Binder design against a Streptomyces peptidoglycan-binding protein

The target was a peptidoglycan-binding protein from an unclassified Streptomyces.

Target sequence: MLRQGDSGPAVVELQQRLAQLSLYRGRADGRYDGDVADAVRTFQSWTGVDSDPPGVYGAPTRRALESMTRQP

Starting minibinder: GKKPINVTPEEAEKMTVKELIELLKEAGYTNFFKALQKYEKGEATLKDIMKNNEEAKELKELAKKSPALAILYINLMKAVEEDPSEVAKYLASQ

The predicted pose of the binder on its target:
């Protein structure tokens, strides 16, 4: 589970996958900032993922995002 | 039934909203567009069709088949959220 304030390689992968869908335009710097949280929230809203808190990248959101993107 | 859709990620990124609507309709993905036409007629609210996304279920399953198809789905949802009346009026003009 990843959220605002987190950092590391998992956040880099998240950023890269969000970029494949044109939902994130910042650097893939491994920092879960407000822009990452906004992109996750938008993805959840448009795909109907409601089992994670908005802007929080839990297992349901991760499964949906990984099913729609290529491993970077 | 549904027809296969063969697009590259690059094609999906460059496709206009009108082109993607026509592609999806020709392939048999029509349920969300029917819901959007109800919105244009004043028979549904945008909140209802965006939140109760059962009519978009077939599009969500399509989006899982490839990143190119996910881009089509995301771009459609973006266009509808930004200007639902424009999309709905285009559908009504066909």
């Amino acid at each position: 589970m990843l959220r605002q304030g987190d950092s590391g390689p998992a956040v880099v992968e998240l950023q890269q996958r969000l970029a494949q869908l044109s939902l994130y335009r910042g650097r893939a710097d491994g920092r879960y900032d407000g822009d990452v949280a906004d992109a996750v929230r938008t993805f959840q809203s448009w795909t109907g993922v409601d089992s994670d808190p908005p802007g929080v990248y839990g297992a349901p959101t991760r499964r949906a995002l990984e099913s729609m993107t290529r491993q970077p | 039934g549904k027809k296969p859709i063969n697009v590259t990620p690059e094609e999906a990124e460059k496709m206009t909203v009108k082109e993607l609507i026509e592609l999806l309709k020709e392939a048999g993905y029509t349920n969300f567009f029917k819901a959007l036409q109800k919105y244009e007629k004043g028979e549904a609210t945008l909140k209802d069709i965006m939140k109760n996304n059962e009519e978009a279920k077939e599009l969500k399953e399509l989006a899982k088949k490839s990143p190119a198809l996910a881009i089509l789905y995301i771009n459609l949802m973006k266009a509808v959220e930004e200007d639902p009346s424009e999309v709905a009026k285009y559908l009504a003009s066909q």

All structures and outcomes described here are computed predictions that have not been verified by measurement.

The first change was A70T, in binder helix 6, where alanine grazed the target's Leu21 and Met68. Carrying it, the binder was predicted to bind less well than the starting design, which remained the reference, the best design so far. No reliable pose emerged. Threonine's branched, polar side chain may fit poorly so close to these hydrophobic residues.

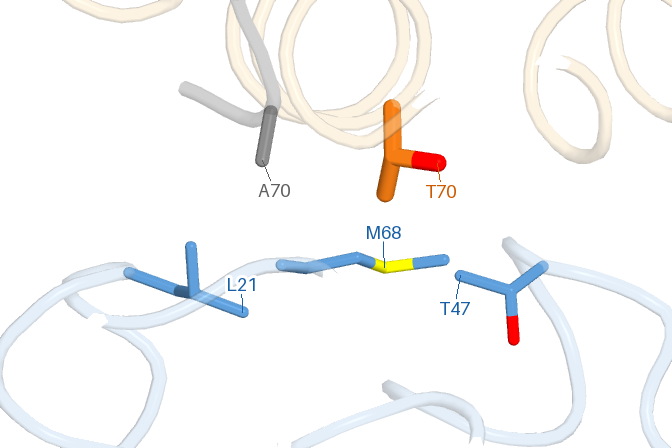
A70T near the target's Leu21, Thr47 and Met68, with the old side chain gray, the new one orange and target residues blue. The close-ups each come from a single predicted structure, whose polar contacts are dashed; the text goes by what most predictions agree on, which may be fewer bonds.

I71V/E81P altered the same helix. Ile71 had brushed the target's Gln20 and Leu21, while Glu81 packed against and hydrogen-bonded to its Trp46. The variant was predicted to associate less readily than the reference and was dropped. Its pose was uncertain. Proline could disturb the helix and valine shortens the reach, but their effects were not separated.

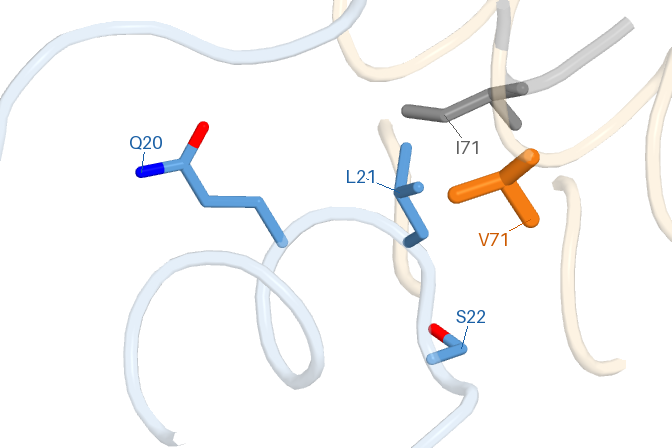
I71V beside the target's Gln20, Leu21 and Ser22.

E81Q alone replaced that glutamate at the target's Trp46 with its neutral amide. Set against the reference, it was a roughly equivalent binder in the model and was not kept. Gln81 still lay on Trp46 but hydrogen-bonded to the target's Ser45 backbone. The binder's Ile74 gained target Leu21, and its Tyr73 lost a hydrogen bond to the Trp46 backbone. The negative charge appeared dispensable.

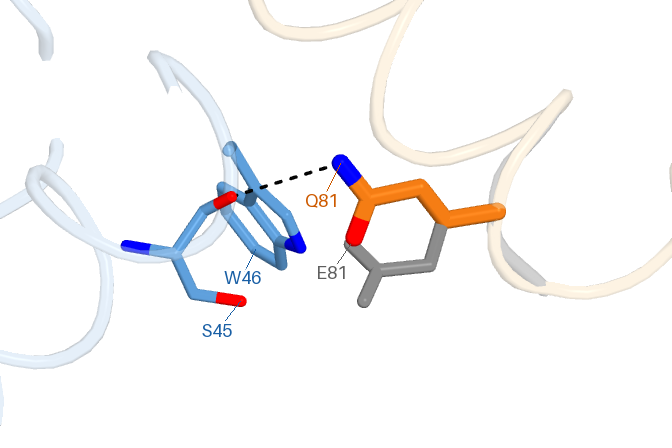
E81Q with the target's Ser45 and Trp46, the old binder overlaid on the new pose.

K64H changed a lysine in binder helix 5 that rested on the target's Ser67. With it, predicted binding improved, and the variant became the reference. His64 packed on target Met68, as did the binder's Pro67. Ile74 reached target Leu23 and Lys78 bonded to the target's Ser22 backbone, although Tyr73 left target Thr47. A compact ring may suit the methionine surface, but the gain could also reflect this wider adjustment.

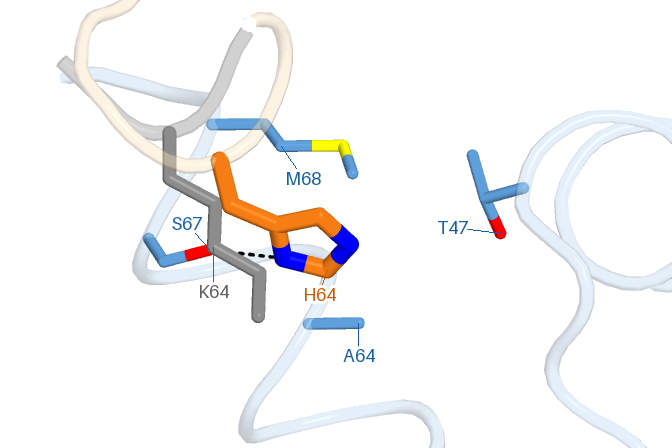
K64H among the target's Thr47, Ala64, Ser67 and Met68.

P67S replaced the helix 6 proline lying across the target's Met68, Thr69 and Arg70. The variant was expected to associate less readily than the reference and was set aside. Serine retained only Thr69, probably because it lacks the ring's nonpolar surface and rigidity.

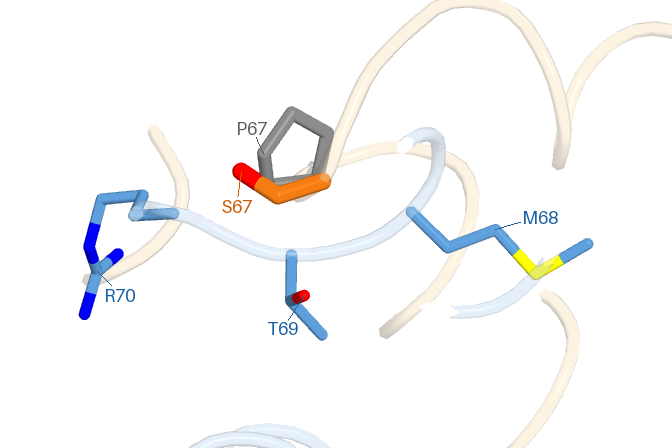
P67S facing the target's Met68, Thr69 and Arg70.

K60E/A63K changed helix 5, where Lys60 leaned on the target's Thr47 and Ala63 lightly touched its Met68. Against the reference, this was a far weaker predicted binder and was discarded. The model could not place it reliably. Charge reversal at 60 or crowding at 63 could each have been responsible.

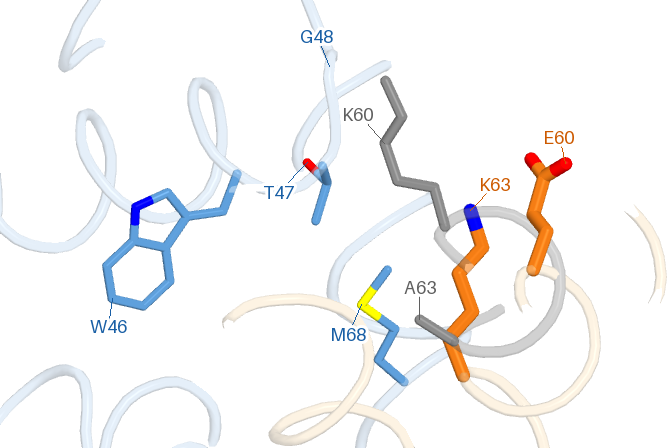
K60E/A63K near the target's Trp46, Thr47, Gly48 and Met68.

I74F exchanged a helix 6 isoleucine that packed on the target's Leu23 and Trp46. Carrying it, the binder improved in predicted binding and became the reference. Phe74 kept those neighbors and added the target's Leu21, Phe43 and Thr47. The larger ring apparently filled a mostly hydrophobic pocket that isoleucine had only partly occupied.

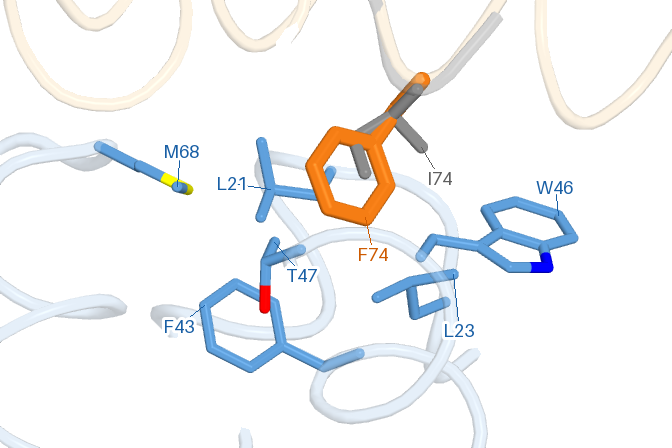
I74F among the target's Leu21, Leu23, Phe43, Trp46, Thr47 and Met68.

H64P/Y73F touched both helices. His64 had packed on the target's Met68 and made a backbone hydrogen bond with its Ser67; Tyr73 lay on target Trp46 and bonded to its backbone. The variant was predicted to associate far less readily than the reference and was not retained. Both bonds disappeared. Pro64 still contacted Ser67 and Met68, and the binder's Ala63 gained Met68, but Phe73 only skimmed Trp46. Either a proline-strained helix or the missing hydroxyl could explain the drop.

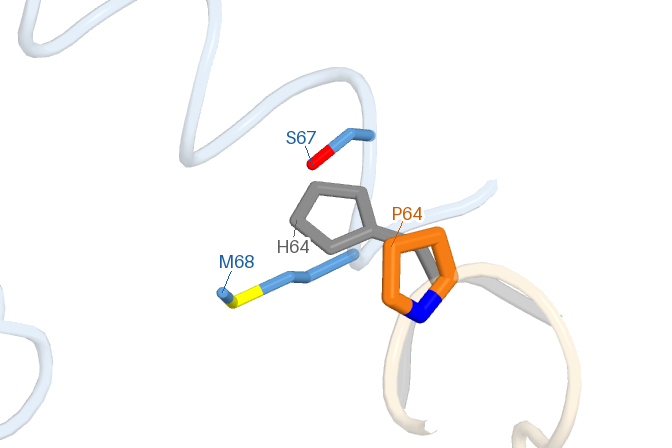
H64P with the target's Ser67 and Met68, the old binder overlaid on the new pose.

F74A cut back the ring contacting the target's Leu21, Leu23, Phe43, Trp46 and Thr47. Compared with the reference, it was a much weaker binder in the model and was dropped. No dependable pose remained, presumably because a methyl group left the pocket empty.

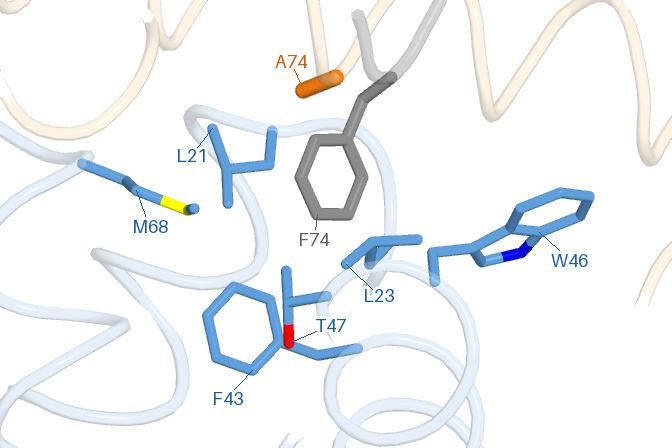
F74A with the target's Leu21, Leu23, Phe43, Trp46, Thr47 and Met68.

M77F replaced a helix 6 methionine resting on the target's Trp46. With this change, predicted binding was impaired, so the reference stood. Phe77 also packed on Trp46, and the contacts did not explain the loss. Flexible methionine may simply follow the indole surface better.

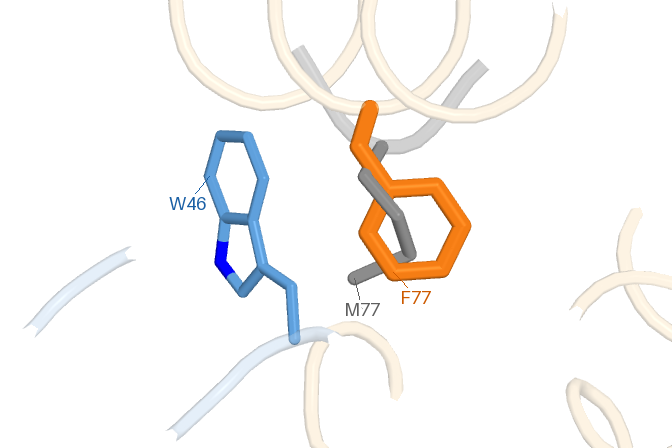
M77F against the target's Trp46.

K78R/E81Q lay farther along helix 6. Lys78 had bonded to the target's Leu21 backbone and packed on its Ser22 and Trp46, while Glu81 rested on Trp46. The variant was predicted to associate more readily and became the reference. Arg78 kept that packing and bonded to the backbones of both Leu21 and Ser22, despite the like charge of target Arg25 nearby. Gln81 stayed on Trp46, and the binder's Lys60 left target Thr47. Arginine's guanidinium can bridge neighboring carbonyls, and E81Q had been about neutral earlier, but K78R was never tested alone.

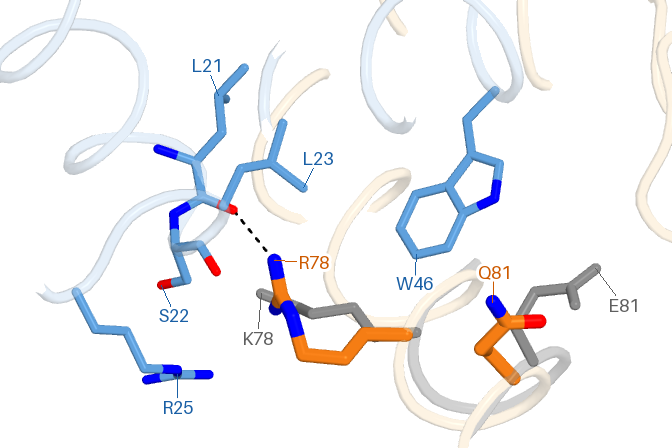
K78R/E81Q beside the target's Leu21, Ser22, Leu23, Arg25 and Trp46.

Y73F on its own removed the hydroxyl from the tyrosine that lay on the target's Trp46 and bonded to its backbone. Set against the reference, it was a far weaker predicted binder and was discarded. The ring still packed, and the binder's His64 gained a hydrogen bond to target Ser67, but the bond to Trp46 was gone. The hydroxyl therefore seemed important, although the E81Q variant had lost that bond without penalty. Y73F might alone account for the earlier H64P/Y73F result.

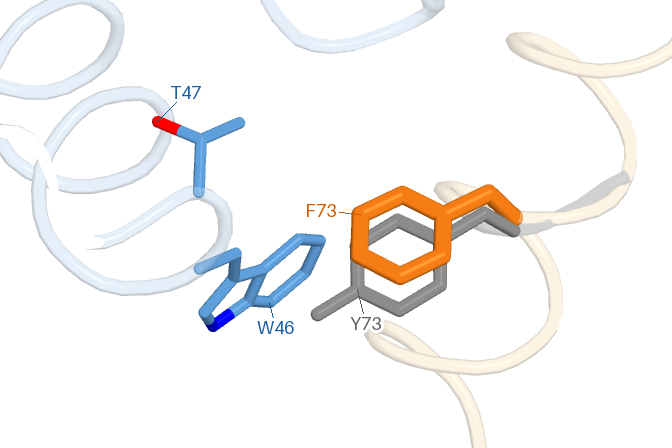
Y73F next to the target's Trp46 and Thr47.

H64K/R78K restored the starting lysines in place of His64, on the target's Met68, and Arg78, which bonded to its Leu21 and Ser22 and packed on Ser22 and Trp46. Carrying both, the binder was impaired in predicted binding, and neither was kept. Lys64 still met Met68, but Lys78 retained only Trp46. The lost backbone bonds were a plausible cause, though removing histidine may also have contributed.

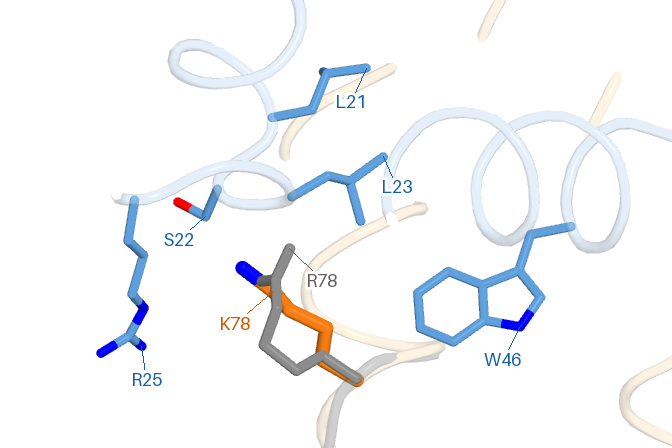
R78K near the target's Leu21, Ser22, Leu23, Arg25 and Trp46.

P9I changed a proline in binder helix 1 that packed on the target's Arg70. The variant was expected to associate more readily and became the reference. Ile9 held the same contact. Elsewhere, the binder's Lys60 regained target Thr47, its Ala63 settled on target Met68, and its Met50 left target Trp46. A small shift in seating may have helped, since the local contact offered no clear explanation.

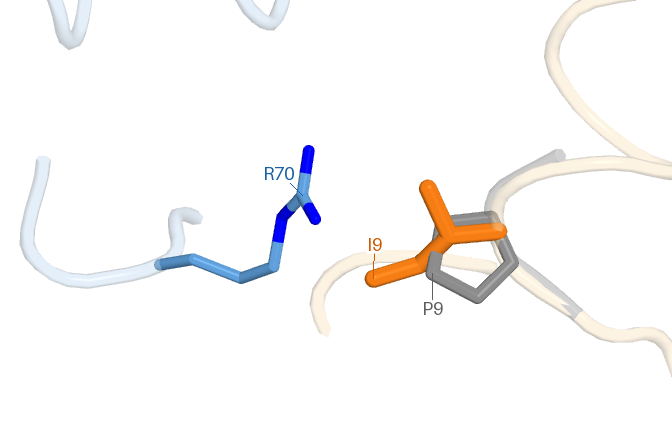
P9I against the target's Arg70.

F74A was tried again on this reference, where the ring touched the target's Met68 as well as Leu21, Leu23, Phe43, Trp46 and Thr47. By comparison, it was a much weaker predicted binder and was dropped. Again the pose was unreliable, suggesting that the intervening gains could not offset an empty pocket.

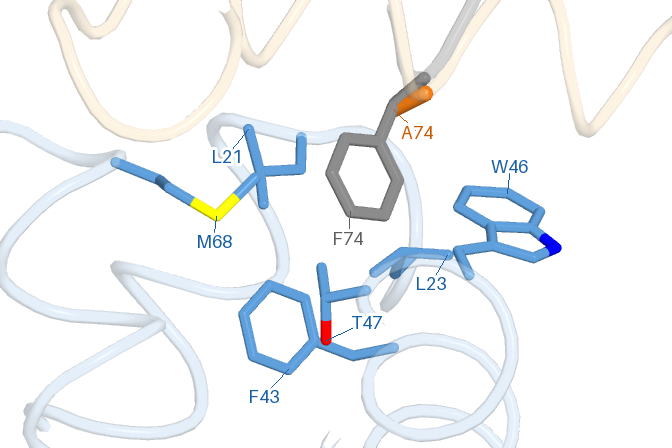
F74A amid the target's Leu21, Leu23, Phe43, Trp46, Thr47 and Met68.

P67V revisited the binder proline spanning the target's Met68, Thr69 and Arg70. With valine there, predicted binding was impaired and the reference was unchanged. Val67 kept Met68 and Thr69 but, like serine, lost Arg70. Hydrophobicity alone seemed insufficient; proline's shape or backbone restraint probably mattered.

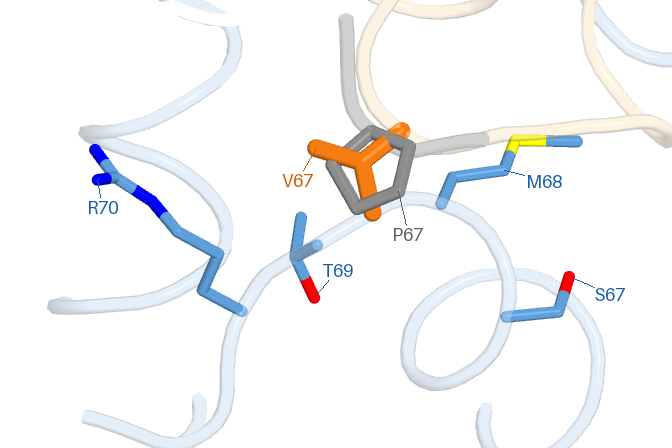
P67V facing the target's Ser67, Met68, Thr69 and Arg70.

The best design carried P9I/K64H/I74F/K78R/E81Q. It was predicted to bind far better than the starting design, with a confidently modelled interface.

Final sequence: GKKPINVTIEEAEKMTVKELIELLKEAGYTNFFKALQKYEKGEATLKDIMKNNEEAKELKELAHKSPALAILYFNLMRAVQEDPSEVAKYLASQ

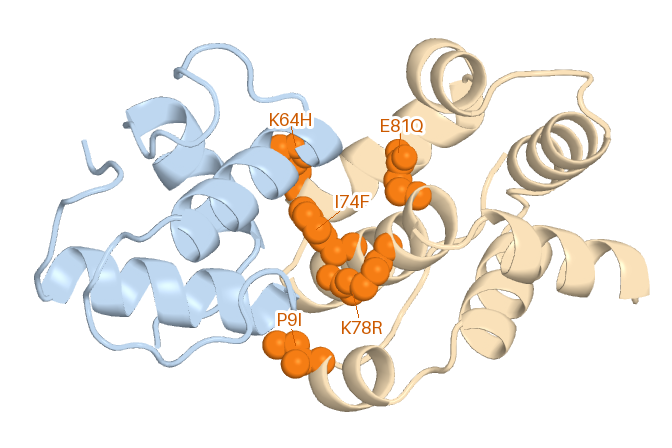
The final complex, with the target pale blue, the binder pale orange and side chains differing from the start as orange spheres.

For this target, the predictions favored an interface centered on binder helix 6. Position 74 called for a large hydrophobic ring, phenylalanine, in the pocket lined by the target's Leu21, Leu23, Phe43, Trp46, Thr47 and Met68. Around target Trp46, they favored tyrosine with its hydroxyl at binder position 73, methionine at 77, and either glutamine or glutamate at 81. Arginine appeared preferable at 78, reaching the target's backbone at Leu21 and Ser22. Along target Met68 to Arg70, the preferred binder residues were histidine at 64, proline at 67, a small alanine at 70 and isoleucine at 9.

The predictions argued most strongly against shrinking Phe74 to alanine or removing Tyr73's hydroxyl, and also against phenylalanine at 77, serine or valine at 67, and threonine at 70. K60E/A63K and I71V/E81P were disfavored as pairs, with the individual changes unresolved.